# Antibody Fv variants against a NIPSNAP family protein

A histidine on one of the target's strands lay among the light-chain loops of the starting antibody, while the heavy chain reached across to neighboring strands and helices. The target was a NIPSNAP family protein from Oscillospiraceae, or possibly one domain of it. Every structure and binding outcome here came from computation rather than experiment.

Target sequence: MYELRIYHINPGKLDLVVQRFEQHTFHIFERLGIQVVDFWVDCSGDDTLYYIVKWADKAEMDEKWGLFVDDAEWKAAYADSEKDGETVHTIENHLMERLAGAPQNWA

Starting Fv: VH: EVKLVESGGGLVKPGGSLKLSCAASGFYILQTEMSWVRQTPEKRLEWVVSIDQLGLQRYLDSVKGRFTVSRDNARNILYLQMTSLRSEDTAMYFCARLPLDLNDDDDDPNVWGAGTSVTVSS VL: DVLMTQTPLSLPVSLGDQASISCRSSQTLLYSNGDTYLDWFLQKPGQSPKLLIYKASNRYSGVPDRFSGSGSGTDFTLKISRVEAEDLGVYYCFQSQQTPYTFGGGTKLEIK

Here is the predicted structure of the unmutated complex.
């Protein structure tokens, strides 16, 4: 099972959000066993970040996101990144399955 | 069935406290932004607070420092702790999943509870 | 803060009439991602608000096609092509382009 997450980022805050991912979020995901497929930023100049997470099932997804939002390092990093205003406007999340028979073209 | 059920409202004196609860069923509140919205006796709707998928909390300025949103993800319950209540906080309080993350192909529920009444009166 | 101004405050109609409700925002509701964060709700007596239209023009699931939303930027319109008795109540526009999220003052649709 896969989850597409789309962060609609407030104007001027994309670099701050990217820094937060690089300095904290990637490590927190690894520590909690949250398996990300990859991360992307929008090419068109929209302040939008995309990533896909691989989940065994919905129970793992709900457990791991619960651990993430309650994580002390996350809470501190989030609070620091928001000291000069809100960084993320809205978040979309879409649950997905791979097409049957689709080749896996990435590692 | 997707639904939200609020509780914990009542009559309280100015300066008092109340804690509202919102039990959600049919979806996980962690996977969406959840909000408290209030409706005044004059029928004006006012967004009060939201908590999103990252735990980000956003407050209406007039309640900031007095109200605290929280959730119990295991029980799927959203809370609103209200303190230092004022007469202008008198309203019907709704727990809501607002249409903040909808798109053309999205079947995600947009749902409000029936509300719980809060009256602040001396 | 984004001020939302609805007109009219009260809209008396006969069943079968076309109805048109206006909402104006003090700032653009077009967000940098190309979406317009303007929604329409209907609140019937004794009920909580129900979503009709999201992102200015998209009908929510189960909403009859007699409801349509239009507009862009700061000027928005909700139209009801043929008013039915079940459409009576108070209509609110709502913006979520930025916090604090704000509602319009409401438009009461009622029988003449």

HC and LC mark the binder's heavy and light chains, each numbered sequentially; residues without a prefix belong to the target. Each variant was built on and compared with the parent, the best design up to that point.

## HC R58K

In the computational screen, HC R58K was predicted to leave binding about unchanged. The CDR-H2 arginine had rested against E86, formed a salt bridge with it and hydrogen bonded to the V88 backbone. Lysine kept only the salt bridge, and HC L30 lost touch with V69. Arginine's extra contacts seemed dispensable, but the parent stayed.

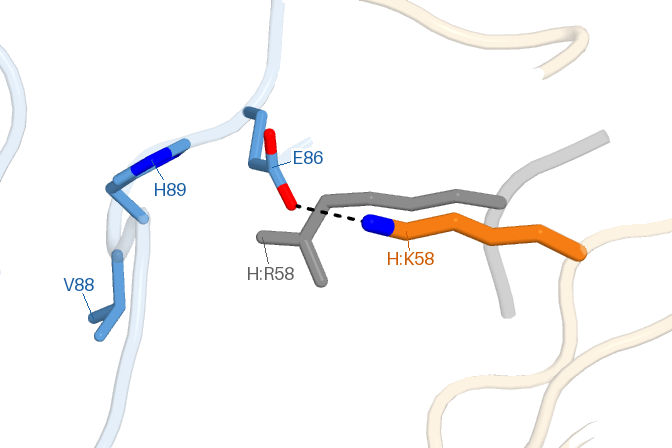
HC R58K near E86, V88 and H89, with the old side chain gray, the new one orange and target residues blue. In every panel, a dashed line is a polar contact in that particular model; some don't hold up in repeat predictions, and the text doesn't count them.

## HC G55V and HC R58K

When HC G55V and HC R58K were applied together, predicted binding fell steeply. No reliable pose emerged, and the pair was dropped. Since lysine alone had been tolerated, suspicion fell on valine. HC G55 had only grazed V69, and a branched side chain may have crowded that spot or strained the CDR-H2 turn.

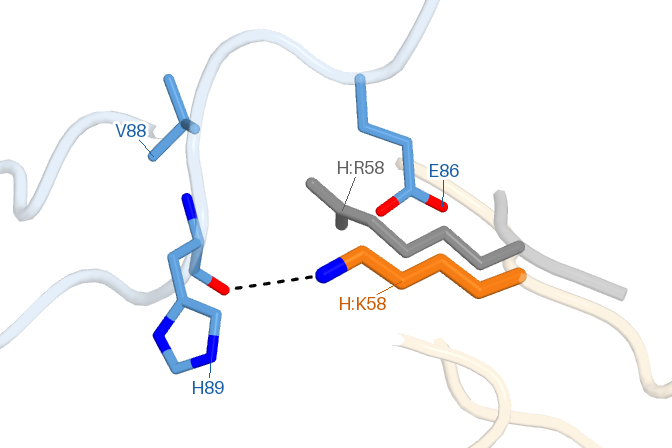
HC R58K, shown with E86, V88 and H89.

## HC L54P and LC N33D

Modelled affinity following HC L54P and LC N33D decreased sharply, and this pair was also discarded. HC L54 had nestled among Y7, W74 and I91, its backbone hydrogen bonded to W74, while LC N33 had brushed H8 and D46. Proline could have distorted CDR-H2, and aspartate could have repelled D46, but the variant gave no dependable pose and the swaps were not separated.

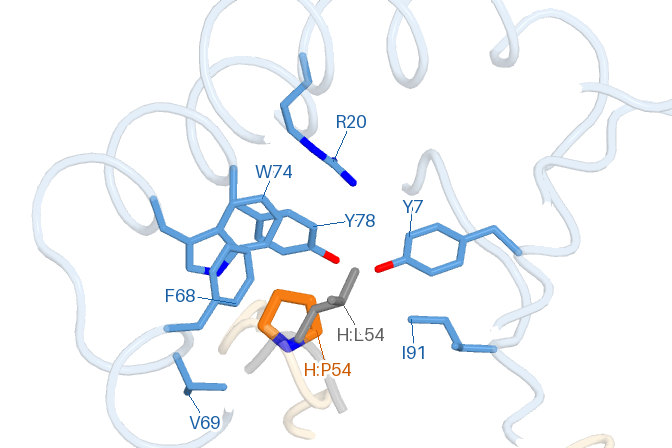
HC L54P amid Y7, R20, F68, V69, W74, Y78 and I91.

## LC S96D

Predicted binding after LC S96D was about the same. The CDR-L3 serine had hydrogen bonded to H89 through its backbone, whereas aspartate made no lasting contact. Hydrogen bonds from HC Q53 to N93, HC R58 to V88 and LC Y31 to I9 also disappeared. A new one between HC D52 and Y78 may have partly compensated. Serine was retained.

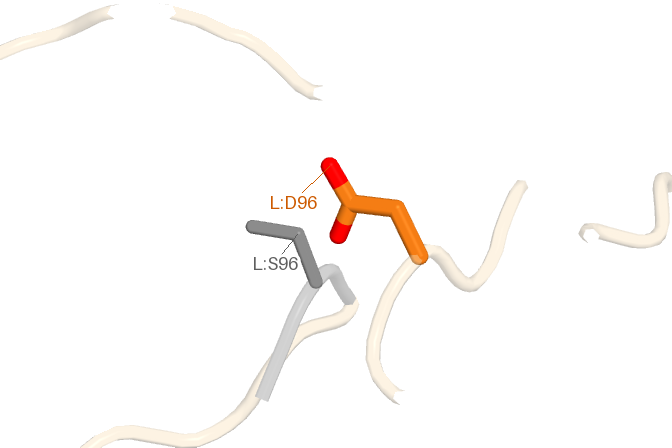
LC S96D, with no target residue close enough to draw.

## LC Y31F

The binder with LC Y31F was a stronger predicted hit than the parent. The CDR-L1 tyrosine had hydrogen bonded to I9 and N10 while lying against P11 and H89. Phenylalanine gave up those bonds but contacted H8 as well as P11 and H89. Removing the hydroxyl perhaps let the ring settle better, or spared the cost of stripping water from a polar group. This variant became the parent.

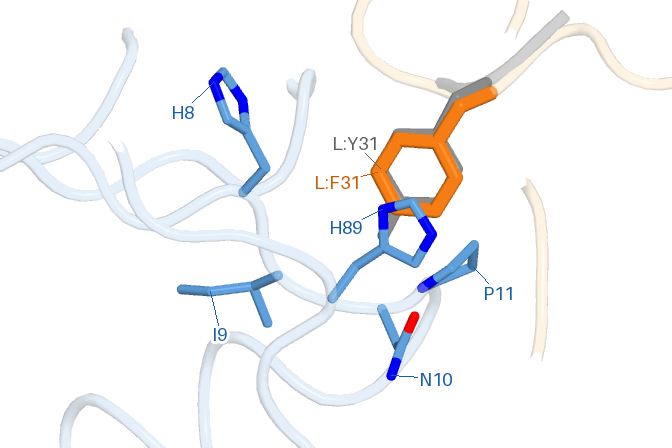
LC Y31F beside H8, I9, N10, P11 and H89.

## LC Q97I

Once LC Q97I was made, the modelled interaction was largely preserved. Both residues hydrogen bonded to H89 through their backbone, which probably explained the indifference to the side chain. HC R58 lost its bond to V88, and the swap was not kept.

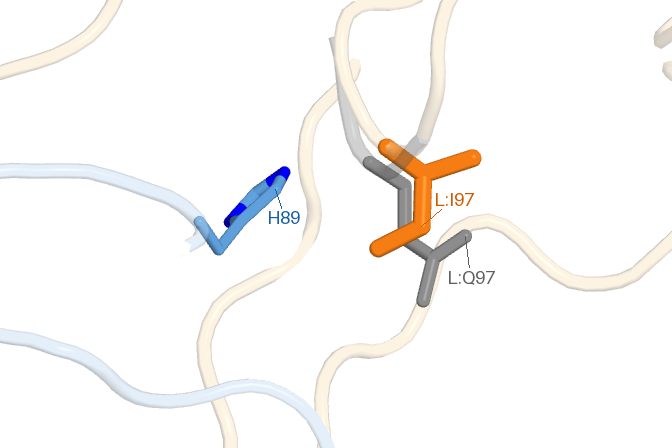
LC Q97I next to H89.

## LC N33Y

LC N33Y was predicted to make little difference to binding. In the current parent, this CDR-L1 asparagine touched H8 and hydrogen bonded to it. Tyrosine lay against both H8 and D46 without the hydrogen bond, apparently an even trade. Asparagine stayed.

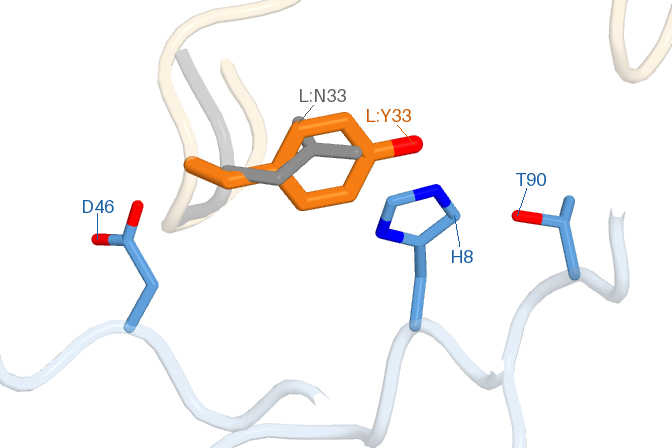
LC N33Y with H8, D46 and T90.

## HC N103S

With HC N103S applied, computed binding stayed flat. The CDR-H3 asparagine only skimmed H94 in this parent, so little was surrendered when the shorter serine lost contact. Elsewhere, HC Q31 gained a hydrogen bond to D62 and HC D101 engaged T90, without evident benefit. The parent was unchanged.

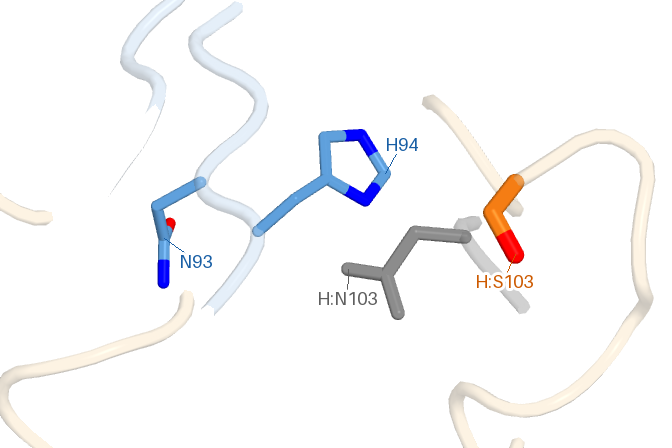
HC N103S near N93 and H94.

## HC R58H

Predicted affinity following HC R58H was roughly maintained. Histidine still leaned on E86 but lacked the salt bridge and the bond to V88, and LC T99 no longer fitted closely against E86. Even the positive charge thus looked optional, plausibly because water weakens ion pairs on a surface loop. The swap was not adopted.

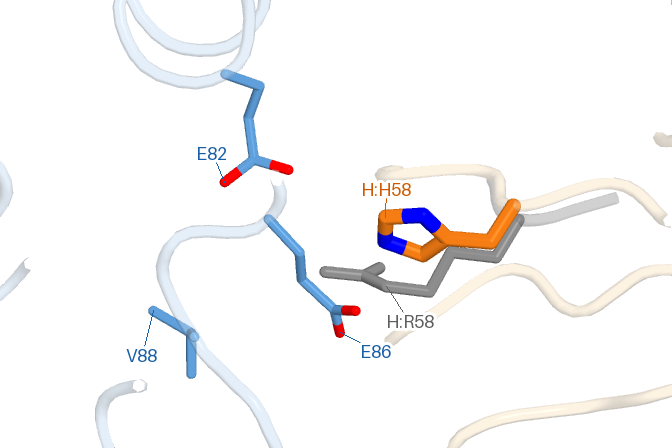
HC R58H alongside E82, E86 and V88.

## LC F31V and LC T99A

Modelled binding after LC F31V and LC T99A was much weaker. Valine reached H89 but not H8 or P11, although LC S32 picked up contact with P11. In CDR-L3, alanine lost threonine's hydrogen bond and close fit with E86, and HC R58 let go of V88. Either swap, or both, could have been responsible, and neither was carried forward.

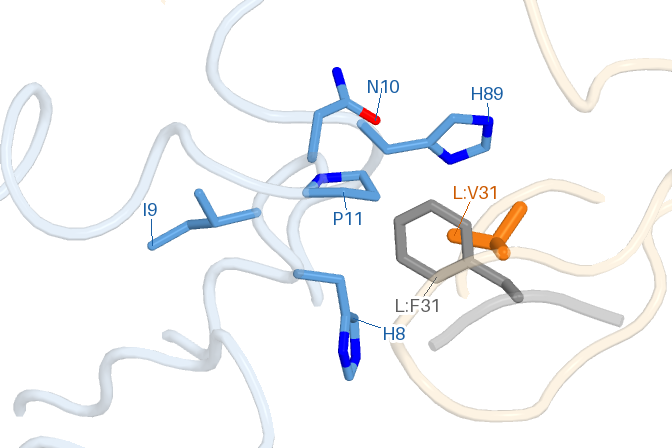
LC F31V, shown with H8, I9, N10, P11 and H89.

## HC Q57W

The HC Q57W variant was predicted to be a comparable hit to the parent. Neither glutamine nor tryptophan held a stable contact from this CDR-H2 position, so the large ring presumably had no target surface to cover. A hydrogen bond appeared between HC D52 and Y78, but the parent stood.

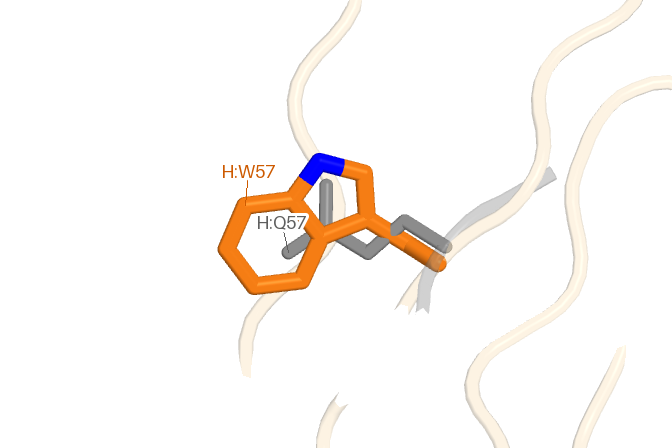
HC Q57W, with no target residue within drawing range.

## LC N33G

Once LC N33G was made, the computed interaction remained much as in the parent. Glycine gave up the contact and hydrogen bond with H8 and merely brushed D46. Together with the tyrosine result, this suggested that size mattered little here. Asparagine was again retained.

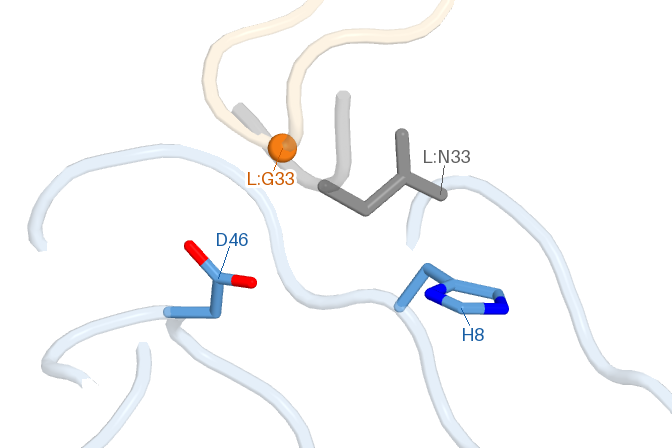
LC N33G near H8 and D46.

## HC Y28H and HC L102Y

In the screen, HC Y28H with HC L102Y was predicted to strengthen binding. In CDR-H1, histidine sat against D62 just as tyrosine had. In CDR-H3, neither leucine nor tyrosine made persistent contact with the target. LC T99 also loosened its fit against E86. The contacts did not explain the gain, and neither swap could be credited alone. Both entered the parent.

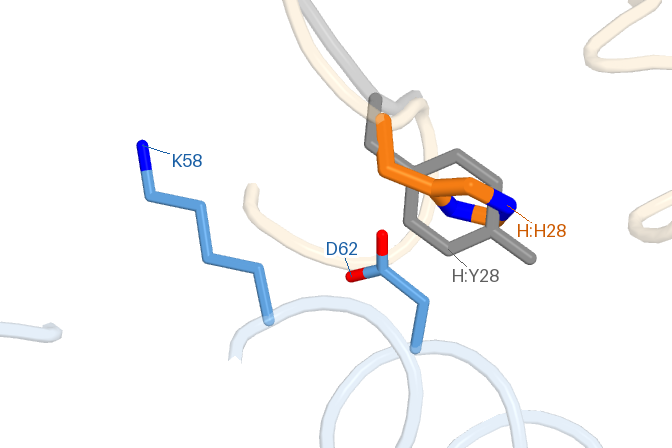
HC Y28H beside K58 and D62.

## HC Q31R and LC F31L

When HC Q31R and LC F31L were applied, predicted binding went down. The CDR-H1 glutamine had touched M61 and hydrogen bonded to N93 through its backbone. Arginine kept M61, lost the N93 bond and formed a salt bridge with D62, but came close to the like-charged K58. The light-chain leucine held H89 and lost P11, while HC D105 gained contact with L95. Charge repulsion or loss of the ring might each have contributed, and both swaps were dropped.

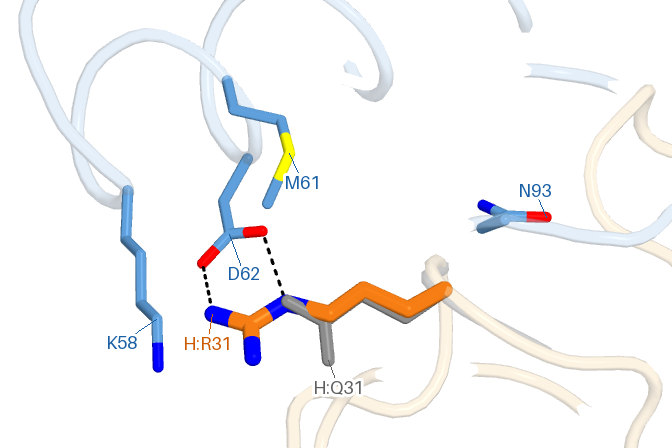
HC Q31R among K58, M61, D62 and N93.

## HC L56G

Modelled affinity following HC L56G increased relative to the parent. The CDR-H2 leucine had pressed against Y78 and E82, whereas glycine only grazed Y78. Lost contact could not itself explain a gain; glycine may have relaxed the turn, or removed a nonpolar group from beside the acidic E82. This variant became the parent.

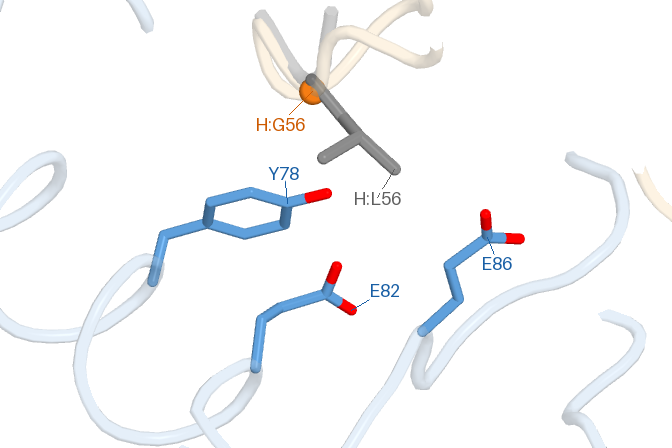
HC L56G with Y78, E82 and E86.

## HC R58K on the updated parent

Computed binding after HC R58K was again about the same. This time lysine touched E86 without either the salt bridge or arginine's bond to V88, supporting the idea that neither was essential. Arginine stayed.

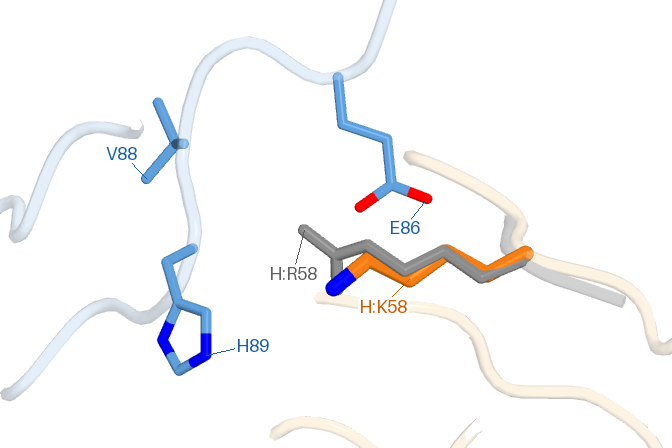
HC R58K in the updated parent, near E86, V88 and H89.

## The resulting design and the target's preferences

The best design overall carried HC Y28H, HC L56G, HC L102Y and LC Y31F. It was predicted to bind far better than the starting Fv, with a confidently modelled interface.

Final Fv: VH: EVKLVESGGGLVKPGGSLKLSCAASGFHILQTEMSWVRQTPEKRLEWVVSIDQLGGQRYLDSVKGRFTVSRDNARNILYLQMTSLRSEDTAMYFCARLPLDYNDDDDDPNVWGAGTSVTVSS VL: DVLMTQTPLSLPVSLGDQASISCRSSQTLLFSNGDTYLDWFLQKPGQSPKLLIYKASNRYSGVPDRFSGSGSGTDFTLKISRVEAEDLGVYYCFQSQQTPYTFGGGTKLEIK

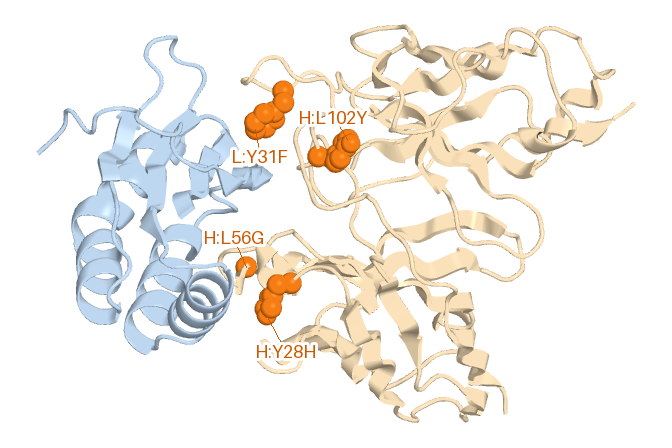
The whole final complex, with the target pale blue, the binder pale orange and side chains that differ from the start as orange spheres.

On the light chain, the predictions favored phenylalanine at LC 31, covering H8, P11 and H89. H89 was also held by LC Y37 and the backbones of LC S96 and LC Q97, and LC T99 hydrogen bonded to E86.

On the heavy chain, the favored model placed leucines on nonpolar surfaces: HC L54 among Y7, W74, Y78 and I91, and HC L30 against W65 and V69. Polar side chains met the strand residues, HC Q53 bonding to I91 and N93, and HC N103 to E92 and H94. Of these heavy-chain residues, only HC N103 was swapped alone, and serine was tolerated. The predictions also favored glycine at both HC 55 and HC 56, and the pairing of HC H28 with HC Y102. HC 57, HC 58, LC 33, LC 96 and LC 97 accepted the single swaps tried, without gain.

The predictions argued against valine at HC 55. They also counseled caution with proline at HC 54, aspartate at LC 33, arginine at HC 31, alanine at LC 99 and aliphatic replacements for the LC 31 ring, although each of these was tested only alongside another swap.